# An antibody Fv against thiamine diphosphokinase

The surface covered by this antibody Fv, on a thiamine diphosphokinase from Staphylococcaceae, comprised a helix, a strand and several loops. It offered a mixture of hydrophobic side chains, acidic groups and exposed backbone.

Target sequence: MKINVLLRETNVSLLSLNGDWAGVDKGALILLKSGIIPKYAFGDFDSVTETEFKVLKEQIEVEVVQSEKDYTDTELCLLSLVEAGYTEIDVYGAFGGRIDHELINIQLLQNEALRDVNIHLKDKQNDLSLLKSGKHGIMNEGFTYVSFIPLHEDTFLSLEGFKYDLTNEVVSPGKSLTVSNELKKEICNVTNSKDVLLIHSKDVLLIHSKDER

Starting Fv: VH: DVQLQESGPSLVKPSQTLSLTCSVTGDSITSGPWSWIRKFPGNRLEYMGYVRSDGKTYYNPSLKSRISITRDTSKNQYYLDLNSVTTEDTATYYCANTYRGYWGQGTLVTVSA VL: DIVLTQSPATLSVTPGNSVSLSCRASQSVSVFLHWYQQKSHESPRLLIKFATNLLSGIPSRFSGSGSGTDFTLSINSVETEDFGMYFCQQFSSTFKTFGGGTKLEIK

Co-folded model of the target and the binder:
């Protein structure tokens, strides 16, 4: 089962995405204001008006879970969705803003209860996920670059079909060897001895509308 | 509208395999997770294990060498196999989705010679 | 392995009085705890999700509180239909466990 999660503002058009939604705090409010009734809502909702919160609570299919001080609202959301039966989760609004929140969201992918779930942190430019130890086939789905970020010392990495192939190369955190690679085949192979982050990325072209003819 | 029903033998001899079936109606077993739970004499509940919507299984460590949970999505059924049973495995067995609160009626399985 | 300890094991109460049932976890389960009721010859009935969320159709005399390691199920003005077993169940990890149960019986 698959679900979309909104944490906060994102540069992706929400209405272009199909499927069920869960909202976290401000994300739940953004979904409501966009005309999307989330199936789940998590957090303390202190930024939501009493009227908006009442509308949310009156939807009988909306499950509202209030946050606890021992967990972040994102962690509460992801763990709860796994318990509800979701095994594929796309998370929007995970990037930008406070860097500490962004780093915590990325670290959550290593949580014992979450690492066996297909979770992707996404925006227009990025698709970030955990690649568990093992063998994997990777396809390009509209991104320019692919990066493999080691999470553990002495990670063995093999890349086949990439612009820069590797054969059983030892990589460790703090090195840049495995960033900004490119897929050169339809399906490329990865073997990693320990968990790594997989990041697909692309540049977004910004055009200033200033009077510069 | 979701209903779960256990089926299988009510009497099993020691050292044999206990095999149970859970039939699910009103929901797909691919919506997971789907669990097996047993209640011993004396009202103690034990969570035996579950199968996720993607088919991945998780088992109680105390049963890990003896338990198998499988499913048949075409029949909308999932199964419990418990190997090498003893009289201590006498219990009422439930299939369930504990997150949503869906439970079968339970089936008593007695292990005796 | 997360152990849930329920107390008391048996609680005798006169209908109309209020009771509290305790569930203590061996380590934090945050709010990932359910409360179940099981009457004789019936399947367990889910009362409360996430420690505090009362399910639709469950009488408002039931309430849940707590987080982390200490949880309480409260029943205000117990009715004769409330007698039976009560279980807590944690789901904070991939491996789920139940508490030992509290039997609520007529005094």
């Amino acid at each position: 089962m698959k679900i979309n999660v909104l944490l906060r503002e994102t540069n992706v058009s929400l209405l272009s995405l199909n499927g069920d939604w869960a909202g976290v705090d401000k994300g739940a409010l953004i979904l409501l204001k966009s005309g999307i009734i989330p199936k789940y809502a998590f957090g303390d909702f202190d930024s939501v008006t009493e009227t908006e919160f009442k509308v949310l609570k009156e939807q009988i299919e909306v499950e509202v879970v209030q946050s606890e001080k021992d967990y972040t609202d994102t962690e509460l959301c992801l763990l709860s969705l796994v318990e509800a039966g979701y095994t594929e989760i796309d998370v929007y609004g995970a990037f930008g803003g406070r860097i500490d929140h962004e780093l915590i969201n990325i670290q959550l992918l290593q949580n014992e209860a979450l690492r066996d779930v297909n979770i992707h942190l996404k925006d227009k430019q990025n698709d970030l996920s955990l690649l568990k130890s093992g063998k994997h086939g990777i396809m390009n789905e509209g991104f320019t670059y692919v990066s493999f970020i080691p999470l553990h010392e002495d990670t063995f990495l093999s890349l086949e079909g990439f612009k820069y192939d590797l054969t059983n190369e030892v990589v460790s955190p703090g090195k840049s060897l495995t960033v900004s690679n490119e897929l050169k085949k339809e399906i490329c192979n990865v073997t990693n001895s320990k968990d790594v982050l997989l990041i697909h990325s692309k540049d977004v072209l910004l055009i200033h509308s200033k009077d510069e003819r | 509208d979701v209903q779960l029903q256990e089926s299988g033998p009510s009497l099993v001899k020691p050292s044999q395999t206990l095999s149970l079936t859970c039939s699910v109606t009103g929901d797909s077993i691919t919506s997971g997770p789907w669990s097996w739970i047993r209640k011993f004499p004396g009202n103690r509940l034990e969570y035996m294990g579950y199968v996720r919507s993607d088919g991945k299984t998780y088992y109680n460590p105390s049963l890990k060498s003896r338990i198998s949970i499988t499913r048949d999505t075409s029949k909308n059924q999932y199964y419990l196999d418990l190997n090498s049973v003893t009289t201590e495995d006498t219990a009422t067995y439930y299939c369930a989705n504990t997150y949503r609160g869906y439970w079968g009626q339970g089936t008593l399985v007695t292990v005796s010679a | 392995d997360i152990v849930l300890t329920q107390s008391p094991a048996t609680l005798s109460v006169t209908p109309g009085n209020s009771v509290s049932l305790s569930c203590r976890a061996s380590q934090s389960v945050s709010v990932f705890l359910h409360w179940y009721q099981q009457k004789s010859h019936e399947s367990p009935r889910l009362l409360i999700k996430f420690a505090t969320n009362l399910l639709s159709g469950i009488p408002s005399r039931f309430s849940g509180s707590g987080s982390g390691t200490d949880f309480t199920l409260s029943i205000n003005s117990v009715e004769t239909e409330d007698f039976g077993m009560y279980f807590c169940q944690q789901f904070s990890s991939t491996f789920k466990t139940f508490g030992g149960g509290t039997k609520l019986e007529i005094k």

All structures and binding effects described here were computed, and none was measured. Residues are numbered sequentially along each chain, with antibody positions marked heavy or light. Each step compared one substitution with the parent sequence, the best design up to that point.

## Along the target's strand

Step 1, light N53→K, was predicted to diminish binding greatly. The asparagine, in CDR-L2, had only grazed target V64 and V65. The lysine variant could not be placed reliably on the target, and such a slight original contact did not explain so large a loss.

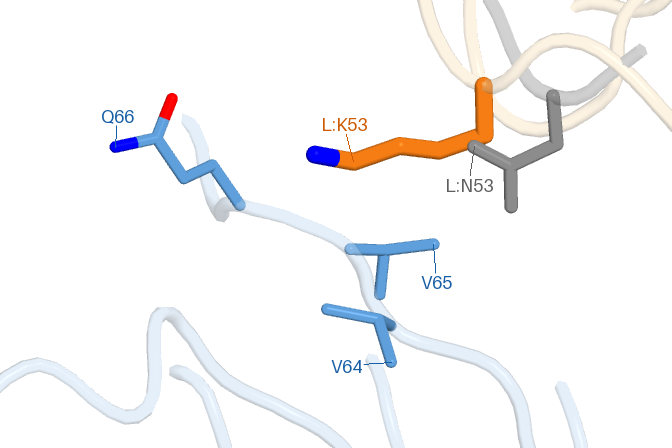
Light N53→K near target V64, V65 and Q66, with the old side chain gray, the new one orange and target residues blue. Dashes in these pictures mark polar contacts in a single prediction; the text counts only contacts that most of the models share.

In step 2, heavy Y99→W was strongly disfavored by the calculation. This CDR-H3 tyrosine had hydrogen-bonded to target E63 on the strand while resting against E83 and A84 on the helix. Tryptophan lacks the hydroxyl and may have been too bulky, although no dependable model of its complex emerged.

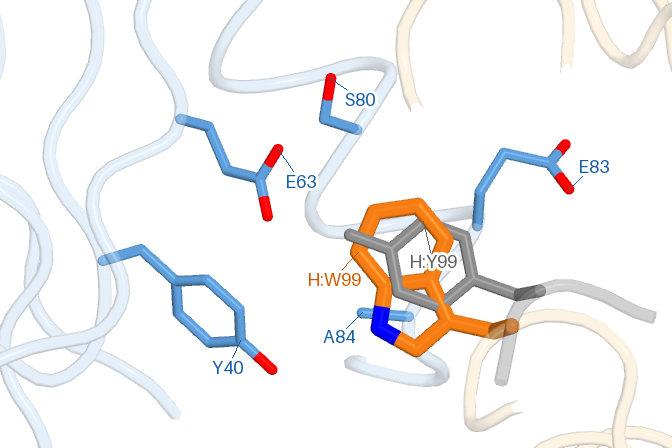
Heavy Y99→W with target Y40, E63, S80, E83 and A84.

Step 3 introduced light N53→E, and predicted binding was much weaker. The light touch on target V64 and V65 gave way to an uncertain binding geometry. Since both charges had fared badly, the position may have suited a short, neutral side chain.

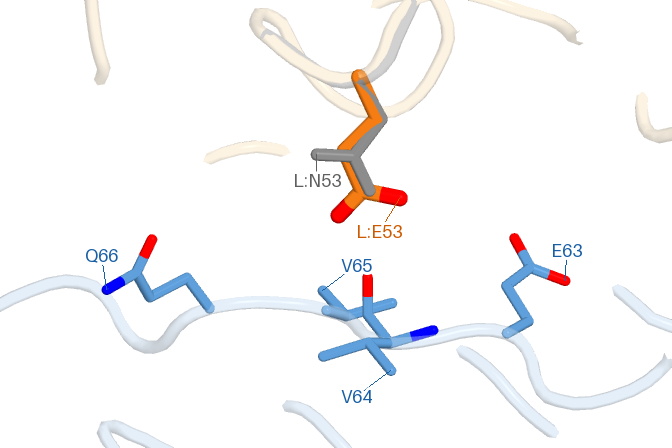
Light N53→E, superimposed on the parent's pose, with target E63, V64, V65 and Q66.

## CDR-L1 beside the helix

With light F32→W, step 4 gave a variant predicted to bind far worse. Phenylalanine had lain against target L76 and L79, a hydrophobic patch on the helix. The larger indole may have crowded this patch, but its contacts could not be established.

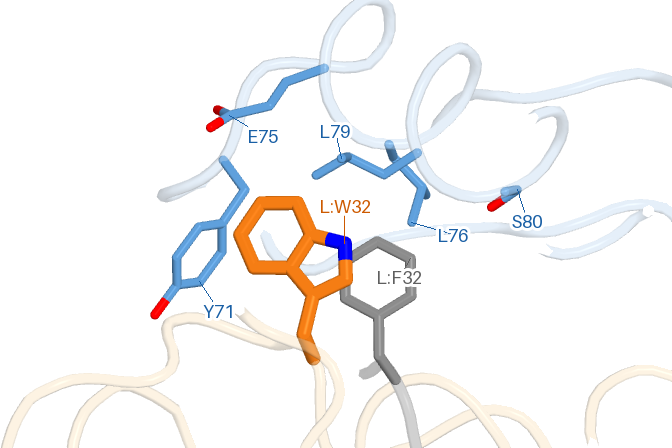
Light F32→W with target Y71, E75, L76, L79 and S80.

Light S30→E, in step 5, was predicted to be damaging. Serine had sat against the target loop residue Y71, whereas the variant had no trustworthy docking arrangement. A longer, negatively charged side chain was perhaps hard to accommodate on this acidic surface.

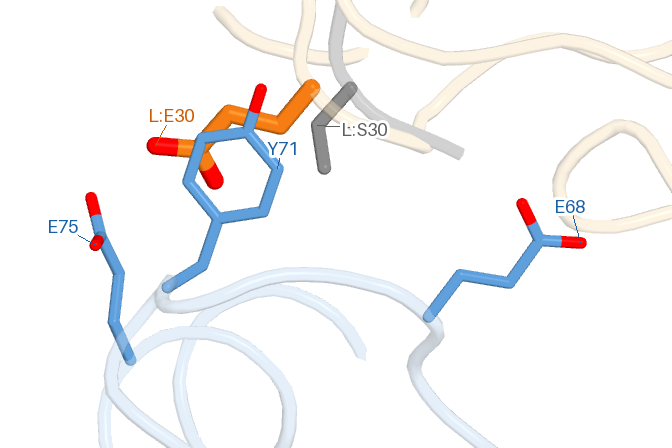
Light S30→E with target E68, Y71 and E75.

## CDR-H2 and the target's loops

Step 6 made the substitution heavy R52→N, which sharply weakened predicted binding. Arginine had donated a hydrogen bond to the backbone of target D116. Asparagine was probably too short to reach it, though the new complex was too uncertain to confirm this.

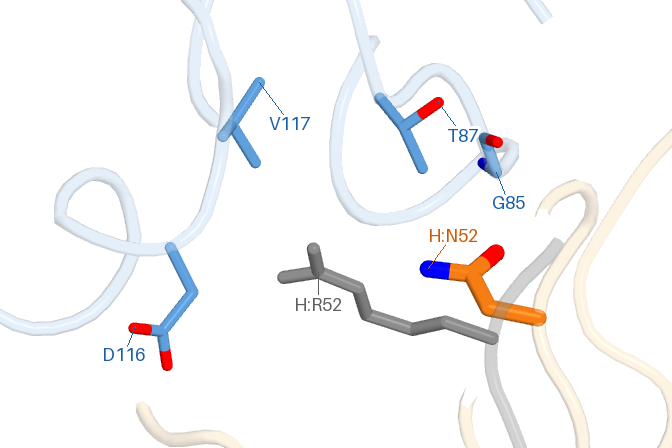
Heavy R52→N with target G85, T87, D116 and V117.

In step 7, heavy D54→E was predicted to be severely damaging. Aspartate had fitted against target T87, and no reliable contacts could be assigned to glutamate. Because the charge was unchanged, the extra methylene group was the likely difficulty: even a conservative substitution alters reach and flexibility.

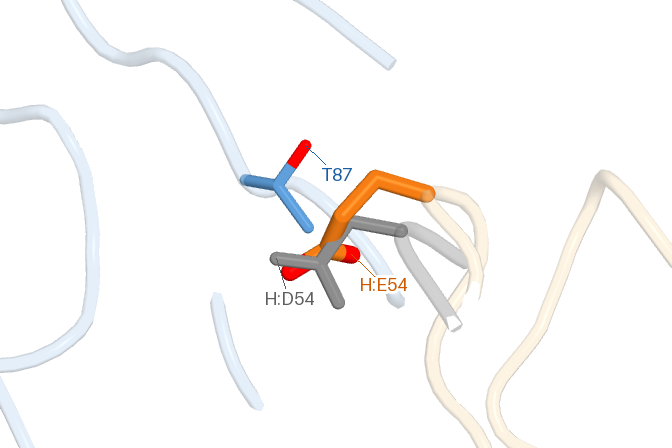
Heavy D54→E beside target T87.

## Aromatic side chains and their surroundings

Light F50→L, the substitution in step 8, was heavily disfavored by the calculation. The CDR-L2 ring had bridged target V65 on the strand and S80 on the helix. The variant's placement was unresolved, but leucine may have lacked the broad, flat surface needed to cover both.

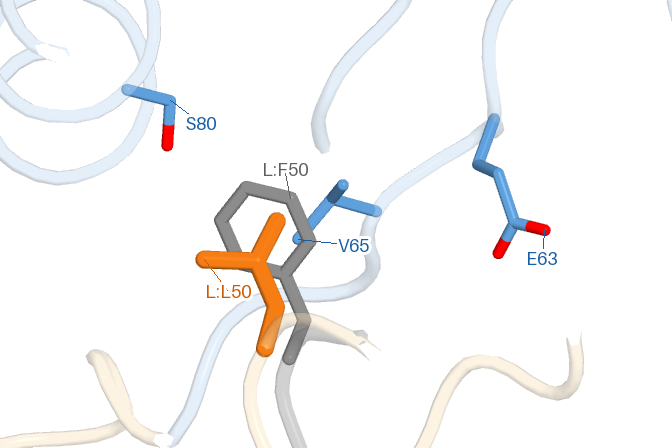
Light F50→L with target E63, V65 and S80.

Step 9 tested heavy Y99→L, and the Fv was predicted to bind much worse. No convincing arrangement replaced the tyrosine's contacts with target E63, E83 and A84. Together with the tryptophan result, this suggested that hydrophobicity alone was insufficient, and that tyrosine's shape or hydroxyl mattered.

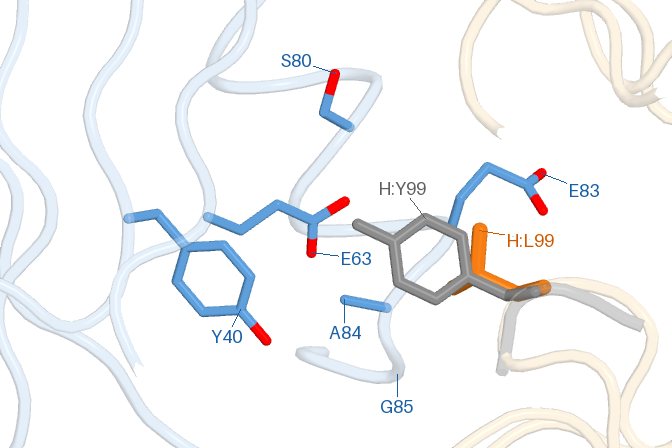
Heavy Y99→L, superimposed on the parent's pose, with target Y40, E63, S80, E83, A84 and G85.

Heavy Y58→L was predicted to diminish binding in step 10. The CDR-H2 tyrosine had formed a hydrogen bond with target D116, whereas leucine kept no consistent contact with the target. Losing both reach and a polar group plausibly accounted for the decline.

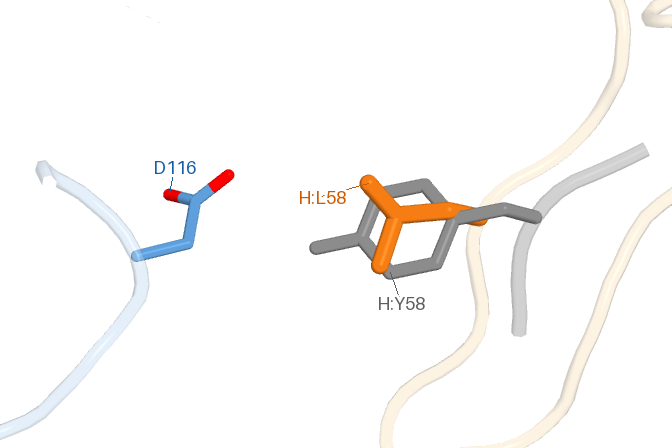
Heavy Y58→L beside target D116.

After light S93→F in step 11, predicted binding was far weaker. This CDR-L3 serine had made no lasting target contact, and the variant could not be positioned with confidence, so the contacts offered no explanation. The starting Fv was still the parent sequence.

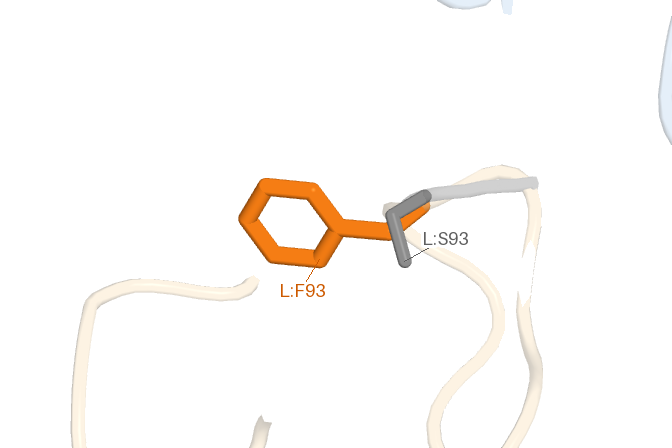
Light S93→F, with no target residue near enough to be drawn.

Step 12, light F32→L, was predicted to boost binding. Leucine preserved the CDR-L1 packing against target L76 and L79, and neighboring light V31 gained contact with L76. Given the loss with tryptophan, a smaller hydrophobic side chain may have let the loop settle more closely against the helix. This variant became the parent sequence.

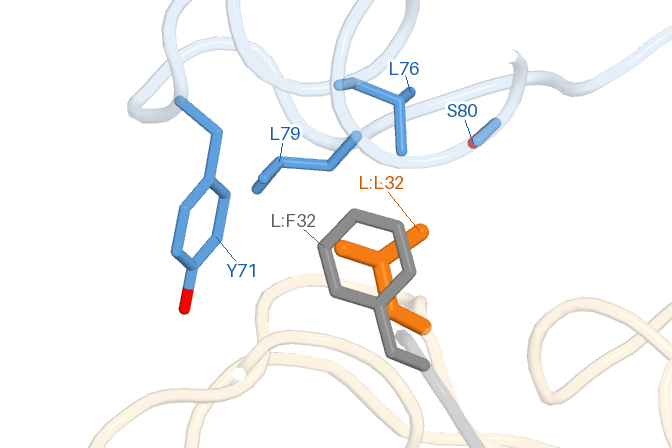
Light F32→L with target Y71, L76, L79 and S80.

## CDR-H1 at the helix terminus

In step 13, heavy G32→Y was predicted to be tolerated, leaving binding about the same. Like glycine, tyrosine only brushed target A84 and G85, although heavy P33 gained contact with G85. The added ring apparently found little to engage, and the substitution was not retained.

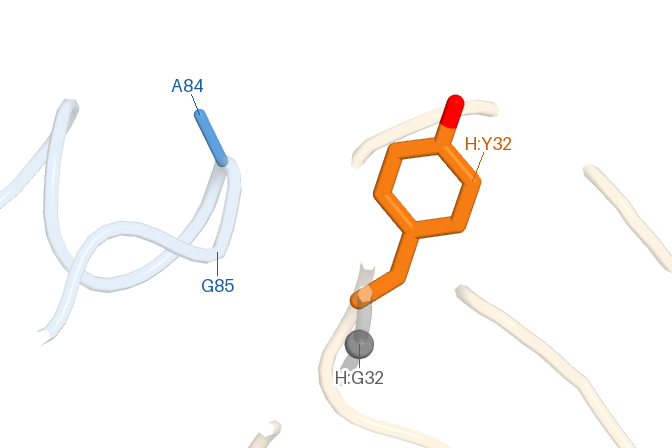
Heavy G32→Y with target A84 and G85.

Heavy P33→N, in step 14, was favored by the calculation. Proline had rested against target E83, whereas asparagine hydrogen-bonded to the backbone of V82 and E83. Heavy S53 also gained contact with target M1. Carbonyl groups at the end of a helix often lack partners, and the amide probably supplied a donor that proline could not. The substitution was carried forward.

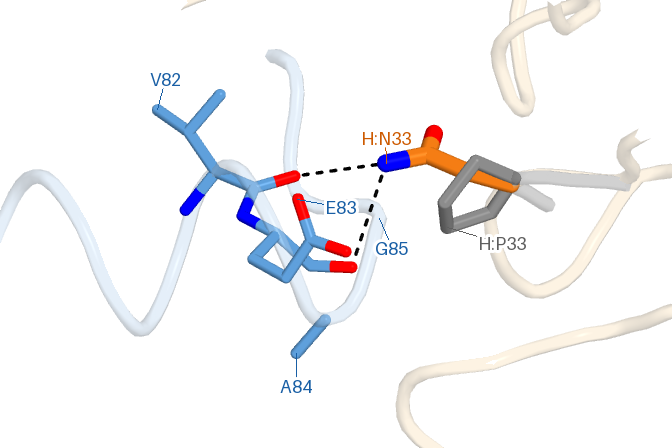
Heavy P33→N with target V82, E83, A84 and G85.

## The interface as a whole

The best design combined light F32→L with heavy P33→N. It had a confidently modelled interface and was predicted to bind far better than the starting Fv.

Final Fv: VH: DVQLQESGPSLVKPSQTLSLTCSVTGDSITSGNWSWIRKFPGNRLEYMGYVRSDGKTYYNPSLKSRISITRDTSKNQYYLDLNSVTTEDTATYYCANTYRGYWGQGTLVTVSA VL: DIVLTQSPATLSVTPGNSVSLSCRASQSVSVLLHWYQQKSHESPRLLIKFATNLLSGIPSRFSGSGSGTDFTLSINSVETEDFGMYFCQQFSSTFKTFGGGTKLEIK

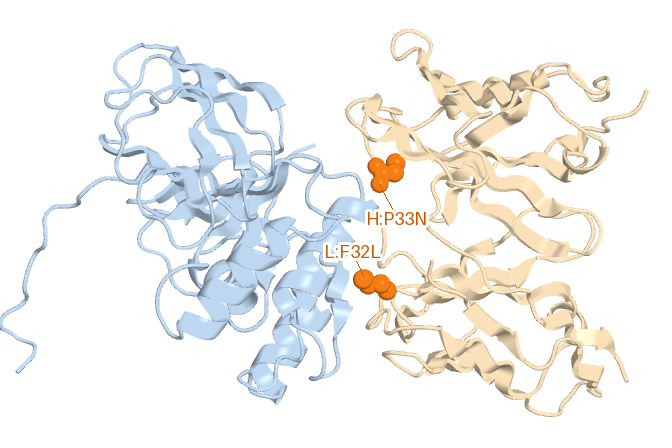
The final complex, with the target pale blue, the Fv pale orange, and the side chains from light F32→L and heavy P33→N as orange spheres.

On the target's helix, the predictions favored a medium-sized hydrophobic residue, light L32, against L76 and L79, and a small hydrogen-bond donor, heavy N33, at the backbone of V82 and E83. Tyrosine was preferred at heavy position 99, over target E83 and A84, although its hydrogen bond to E63 was absent from the final model. Light F91 also lay against target E83, while light K96 and K49 formed salt bridges with target E83 and E63, respectively; these positions were never varied.

Along the strand, the calculation preferred the aromatic light F50 and the neutral light N53, which in the final model hydrogen-bonded to the backbone of target V64. At the loops, it preferred the long donors heavy R52 and Y58 for target D116, and the short heavy D54 against T87.

The predictions argued against tryptophan at light 32 or heavy 99, leucine at light 50, heavy 58 or heavy 99, long charged side chains at light 53, glutamate at light 30 or heavy 54, and phenylalanine at light 93. Overall, they favored close fit and hydrogen bonds to exposed backbone over added bulk or charge.